Target, the molybdopterin synthase sulfur carrier subunit: MIKVLFFAQTRELVGVDSVDVEANFDTVESLRAHLAEQEGKWSLALEAGKLLAAVNQSIVPLETTLQDGDEVAFFPPVTGG

Starting nanobody binder: QVQLQESGGGLVQAGGSLRLSCAASGRESDIEWYGWFRQAPGKEREFVAAVMPEDHRRYNADSVKGRFTISRDNAKNTVSLQMNSLKPEDTAVYYCAAELSDPDTGEYTYYWGQGTQVTVSS

Predicted complex (target, then binder):
């Protein structure tokens, strides 16, 4: 299982603090894309390009490989004010 | 409006340490999270570290993991970045950032400081 955490604006858009998913994803990007297919604001919250992602509390590129037992966190994109 | 003011940058020899500070004023209680970013000459701005509210969960870029520690002091409305084992490749302008939500519209806005230069000599 992979535990997925959502913070700040991302959490507000998806409406949950966390989800648990099967460890069936090769990369953070594949996981992001899967979660973004859900209805509502999931695709907006997880829009690729500017999204920050962490694996086991380390910010990593979306191409980073995943393993069973990993913790993934998504943060909102950072833009200038 | 929120104002962010960085301090603590400077010149340091490789292997040395610096502690950066960022003071927030204005709407401090509305801040969702703080982060540090950096931009080296000729490179894009990159994420360095973030700290979350309440549970103080911390996140670091892989390149600084184990060397940099972000912390926040809610009583002083400051966030700090303790940088240890500095390397020449850490040379950059370091920016403090904060994300706030607008209670009226629900929109999120990032605020940036002016930046503080960190130079690590070999």
């Amino acid at each position: 299982m992979i535990k997925v955490l959502f913070f700040a604006q991302t959490r507000e858009l998806v409406g949950v603090d966390s989800v648990d998913v099967e460890a069936n994803f090769d990369t953070v990007e594949s996981l992001r894309a899967h979660l973004a297919e859900q209805e509502g604001k999931w695709s907006l919250a997880l829009e690729a390009g500017k999204l920050l992602a962490a694996v086991n509390q380390s910010i990593v590129p979306l191409e980073t490989t995943l393993q069973d037992g990993d913790e993934v966190a998504f943060f909102p994109p950072v833009t200038g004010g | 409006q929120v104002q962010l003011q960085e301090s603590g940058g400077g010149l340091v020899q490789a292997g040395g340490s610096l502690r950066l500070s960022c003071a927030a004023s204005g709407r401090e209680s509305d801040i969702e999270w703080y982060g540090w970013f950096r931009q080296a000459p000729g490179k894009e701005r990159e994420f360095v570290a973030a700290v979350m509210p309440e549970d103080h969960r911390r996140y670091n870029a892989d390149s600084v993991k184990g060397r940099f520690t972000i912390s926040r002091d809610n009583a002083k409305n400051t966030v700090s970045l303790q940088m240890n084992s500095l390397k020449p490749e850490d040379t950059a302008v370091y920016y403090c950032a904060a994300e706030l939500s607008d209670p009226d519209t629900g929109e999120y806005t990032y605020y940036w400081g002016q930046g503080t230069q960190v130079t690590v000599s070999s």

The site spans target strand residues L5, F7, L52, A54, E71, A73 and F75, helix residues Q9, R11 and E12, and loop residues A8, Q57–I59 and P76–G81, the tail. Numbering is sequential along each chain, with no antibody scheme, and every mutation is on the binder. All structures and outcomes here are computed predictions, not laboratory measurements.

## Variant 1

The starting binder has no reliable pose, so its contacts are unknown. What does E99K/L100A/Y110D in CDR3 do?

Prediction: It ranks better and becomes the current lead. K99 lies against target A8, Q9 and P76, and D110 against target V78. They hydrogen-bond to the target backbone at P77 and T79, respectively, while A100 makes no consistent contact. Holding the tail may help, but no mutation is isolated.

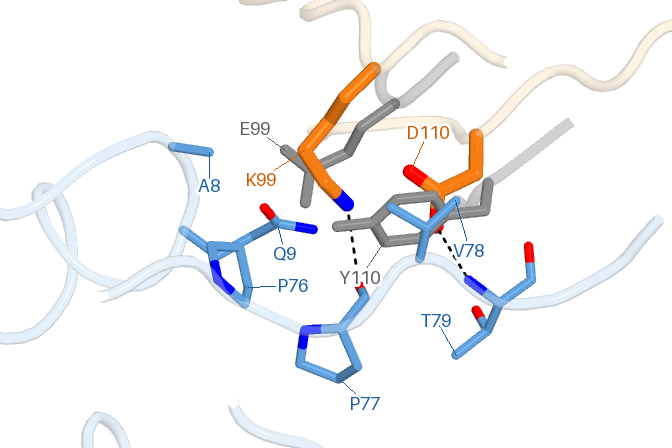
Y110D and E99K (old side chains gray, new orange) with target A8, Q9 and P76–T79 (blue). In every panel, a dashed line is a polar contact in that particular model; some don't hold up in repeat predictions, and the text doesn't count them.

## Variant 2

Binder D110 touches target V78 and hydrogen-bonds to the target's T79 backbone. What if D110E lengthens it?

Prediction: The variant ranks worse, with an uncertain pose. The charge is unchanged, so length probably matters.

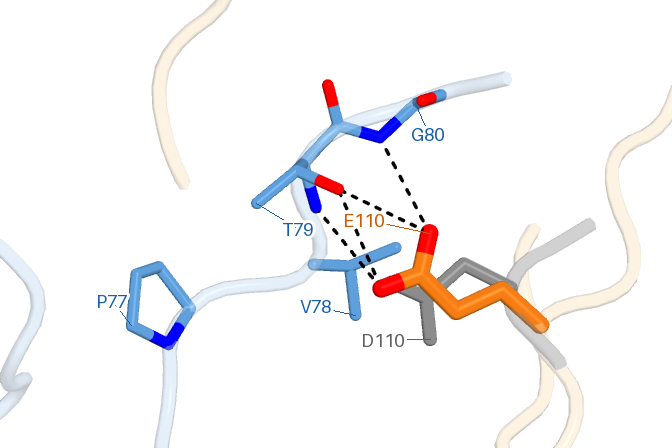
D110E beside target P77–G80.

## Variant 3

In CDR2, Y59 rests against target F7, A54, Q57, I59, A73 and F75. How does Y59L fare?

Prediction: Far worse, and no dependable pose emerges. Leucine is hydrophobic, but may not cover this patch as a flat ring does.

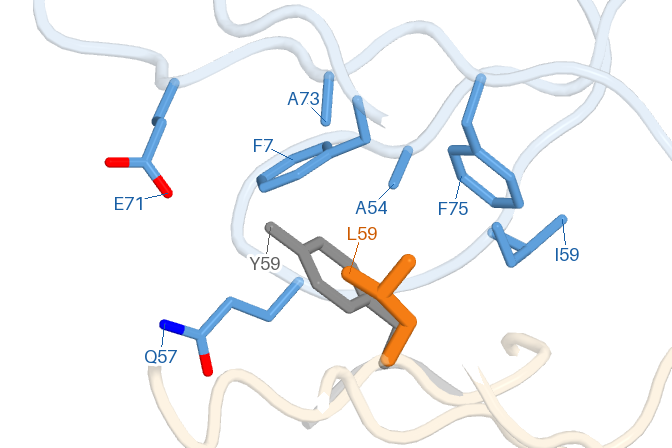
Y59L among target F7, A54, Q57, I59, A73 and F75.

## Variant 4

E32 in CDR1 forms a salt bridge with target R11. In CDR3, A97 grazes target V78, and K99 contacts target A8, Q9, P76 and P77. What follows from E32L/A97G/K99L?

Prediction: It ranks far worse and cannot be placed reliably. Lost polar bonds or a more flexible backbone could be responsible, but the effects cannot be separated.

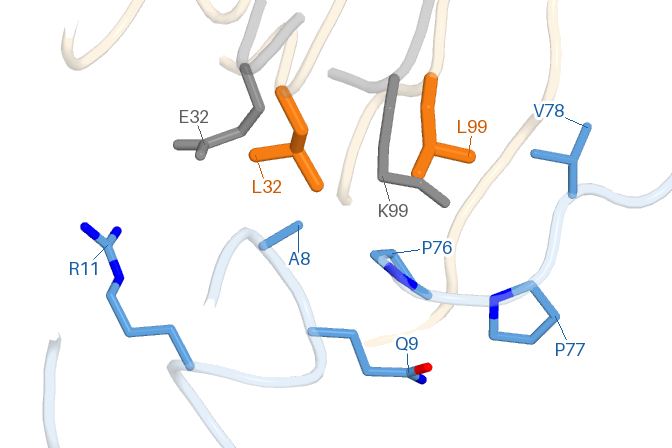
K99L and E32L with target A8, Q9, R11 and P76–V78.

## Variant 5

M52 in CDR2 sits against target F7 and F75. Does M52L matter?

Prediction: The ranking holds about level, and M52 stays. Leucine touches only target F7, which may be enough hydrophobic contact here.

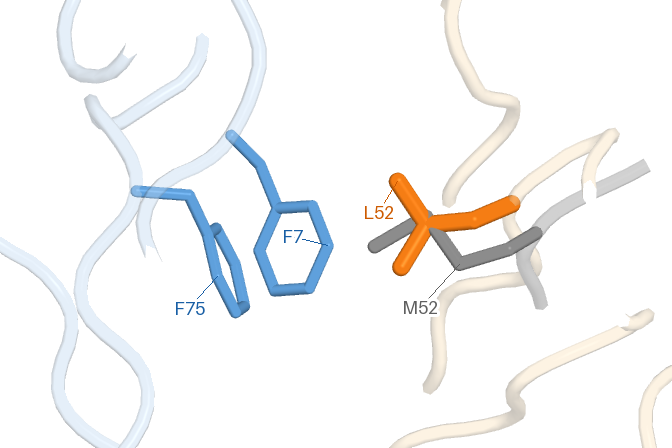
M52L beside target F7 and F75.

## Variant 6

R58 in CDR2 only brushes target Q57. What does R58T do?

Prediction: It ranks about the same and is not kept. The T58 backbone hydrogen-bonds to target Q57, while binder K99 loses contact with target Q9, perhaps an even trade.

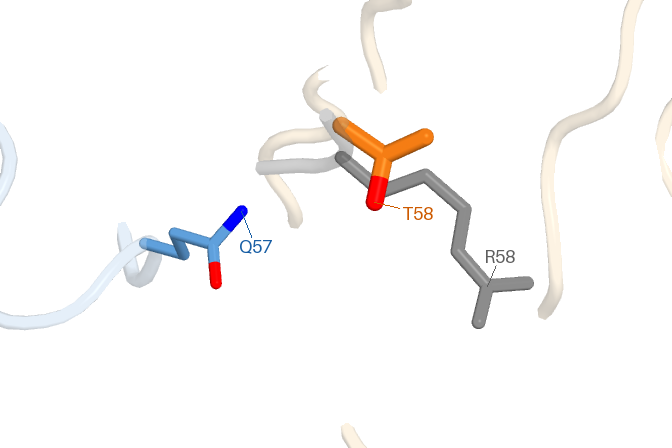
R58T beside target Q57.

## Variant 7

Binder Y59 covers the patch around target F7 and F75. How does the smaller, branched side chain of Y59V compare?

Prediction: It ranks far worse, without a trustworthy pose. As with leucine, hydrophobicity alone seems insufficient.

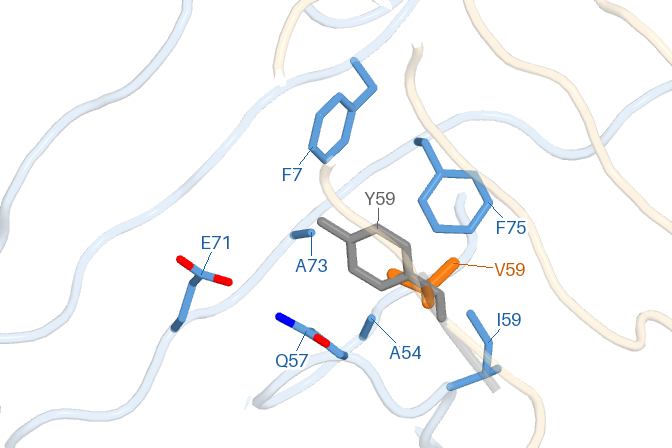
Y59V among target F7, A54, Q57, I59, A73 and F75.

## Variant 8

Binder D110 contacts target V78 and T79. What if D110L makes it nonpolar?

Prediction: The ranking is worse and the pose uncertain. Leucine's side chain cannot hydrogen-bond, and together with D110E this suggests a need for both short reach and polarity.

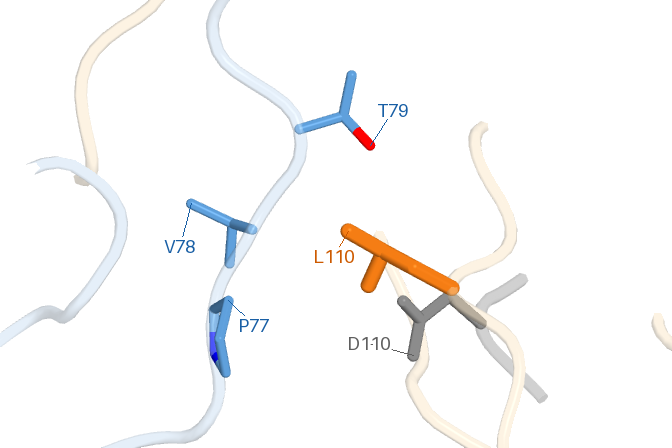
D110L beside target P77, V78 and T79.

## Variant 9

W33 in CDR1 leans on target V78, while D55 in CDR2 has no stable contact. Where does W33Y/D55N rank?

Prediction: Far better, making it the current lead. Y33 touches target F75 and V78 and hydrogen-bonds to the target backbone at P76 and V78, while N55 grazes target F7. Binder A97 and K99 now press on target V78, and binder R58 gains a backbone hydrogen bond to target Q57. Tyrosine's hydroxyl may secure the tail, though either mutation could contribute.

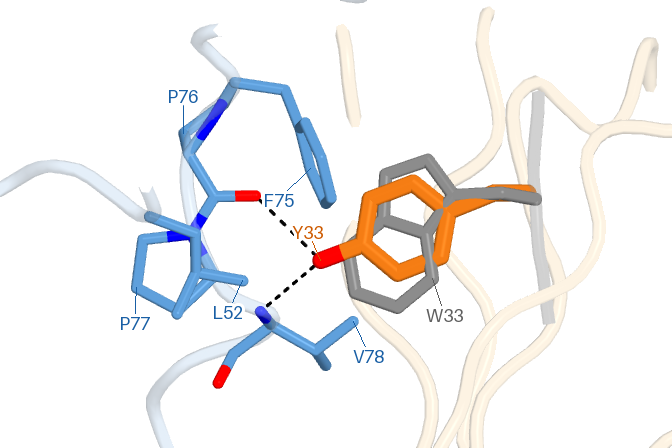
W33Y with target L52 and F75–V78.

## Variant 10

Binder Y33 holds the target's tail, and binder Y59 meets target F7, A54, Q57, A73 and F75. What comes of Y33L/Y59Q?

Prediction: The pair ranks far worse, leaving no reliable pose. Losing two aromatic rings probably weakens packing, though each mutation's share is unknown.

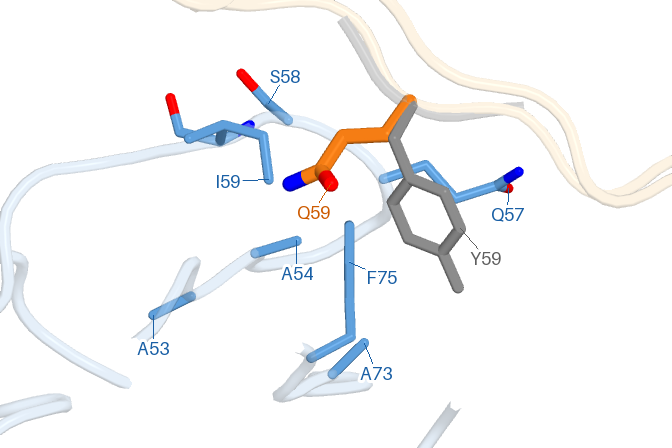
Y59Q, overlaid on the earlier design's pose, with target A54, Q57, A73 and F75.

## Variant 11

E28 in CDR1 makes no lasting target contact. Does E28G change anything?

Prediction: It ranks better and takes over as the current lead. G28 makes no steady contact either, but binder E54 gains a salt bridge to target R11, binder N55 settles against target F7, and binder Y108 hydrogen-bonds to target E12. The effect looks indirect, perhaps through loop flexibility.

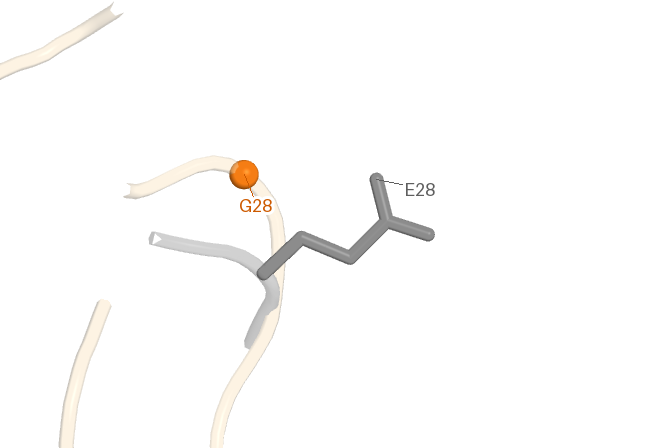
E28G, with no target residue near enough to draw.

## Variant 12

Binder N55 and Y59 both touch target F7, and the tyrosine also covers the neighbouring patch. How does N55P/Y59N fare?

Prediction: It ranks far worse, with no dependable pose. Losing the ring fits earlier results, but proline may also distort CDR2.

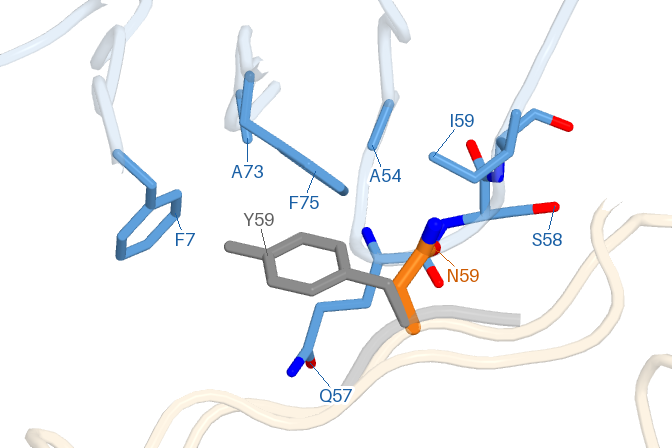
Y59N, overlaid on the earlier design's pose, with target F7, A54, Q57 and F75.

## Variant 13

Binder R58 now hydrogen-bonds to target Q57 through its backbone. What does R58T do in this setting?

Prediction: The ranking is essentially unchanged, and R58 stays. Threonine keeps the bond, as expected for a backbone interaction.

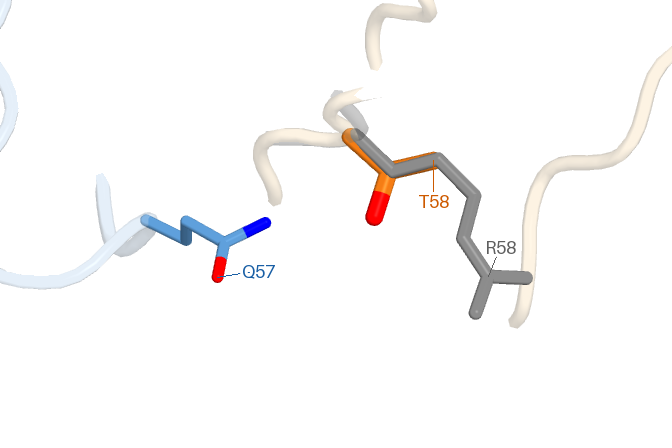
R58T next to target Q57.

## Variant 14

R57 in CDR2 touches target L5 and forms a salt bridge with target E71. Y108 in CDR3 lies on target A8 and Q9, hydrogen-bonding to the target's A8 backbone and E12. What about R57E/Y108M?

Prediction: This variant ranks worse. E57 touches target F7 and hydrogen-bonds to target Q57, but sits near the like-charged target E71. M108 keeps the packing without the hydrogen bonds. Binder W112 gains a bond to the target's G80 backbone, while binder R58 loses its bond to target Q57 and binder K99 its contact with target Q9. Repulsion and lost bonds may both contribute.

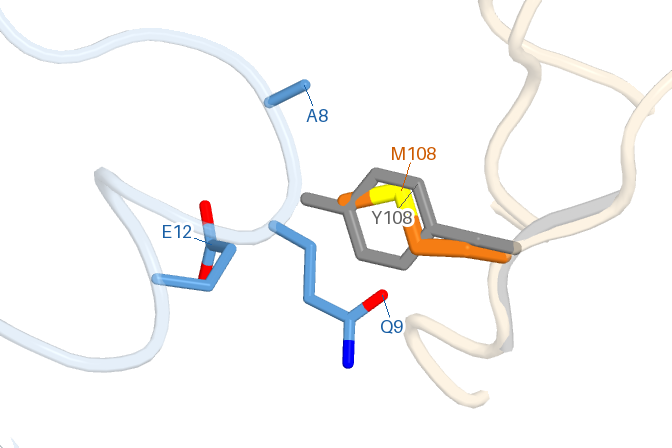
Y108M beside target A8, Q9 and E12.

## Variant 15

P103 in CDR3 has no consistent target contact. What is the effect of P103E?

Prediction: It ranks about level and is not adopted. E103 finds no steady partner either, which may explain the tolerance.

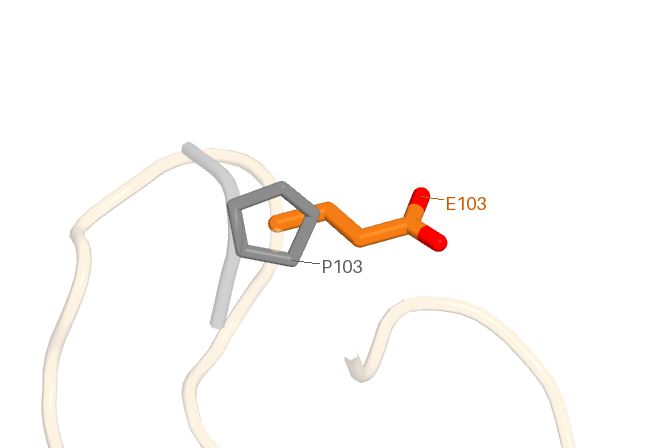
P103E, with no target residue close enough to show.

## Variant 16

Binder N55 rests on target F7, and binder Y59 spans the patch from there to target F75. How does N55D/Y59N compare?

Prediction: The result is far worse, with no reliable placement. The missing ring is again a likely cause, though the restored negative charge may matter too.

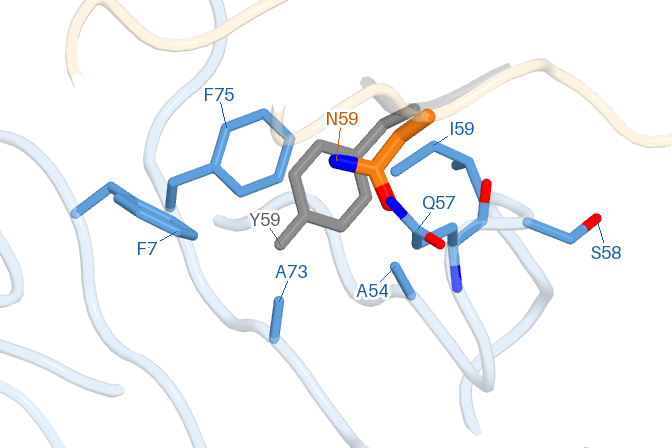
Y59N, overlaid on the earlier design's pose, with target F7, Q57, A73 and F75.

## What this target wants

The best design is variant 11, which carries E28G/W33Y/D55N/E99K/L100A/Y110D. It ranks far better than the start, and its predicted interface is confident.

Its sequence: QVQLQESGGGLVQAGGSLRLSCAASGRGSDIEYYGWFRQAPGKEREFVAAVMPENHRRYNADSVKGRFTISRDNAKNTVSLQMNSLKPEDTAVYYCAAKASDPDTGEYTDYWGQGTQVTVSS

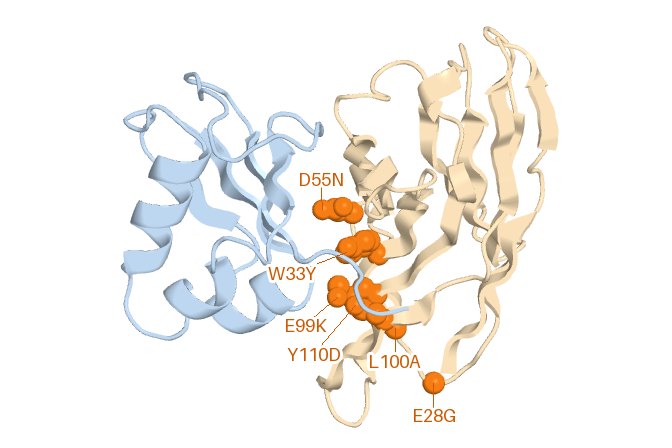
The final complex, with the target pale blue, the binder pale orange and the mutated side chains as orange spheres.

The predictions favor tyrosine at binder position 59, over the largely hydrophobic patch around target F7 and F75. Every variant that replaces it ranks far worse. They also favor polar groups that reach the backbone of the target's tail: a short aspartate at binder position 110, along with Y33 and K99, both tested only in combinations. Binder framework residues F37, R45 and W112 add to this modelled grip.

Around that core, the favored design pairs opposite charges: binder E32 and E54 with target R11, and binder R57 with target E71. Binder Y108 hydrogen-bonds to target A8 and E12, and binder G28 seems to help indirectly. M52L, R58T and P103E are tolerated.

The predictions argue against smaller, nonaromatic residues at binder position 59 and longer or nonpolar ones at 110. Less certainly, they discourage removing the polar contacts of binder positions 32, 33, 99 and 108, or placing an acid near target E71.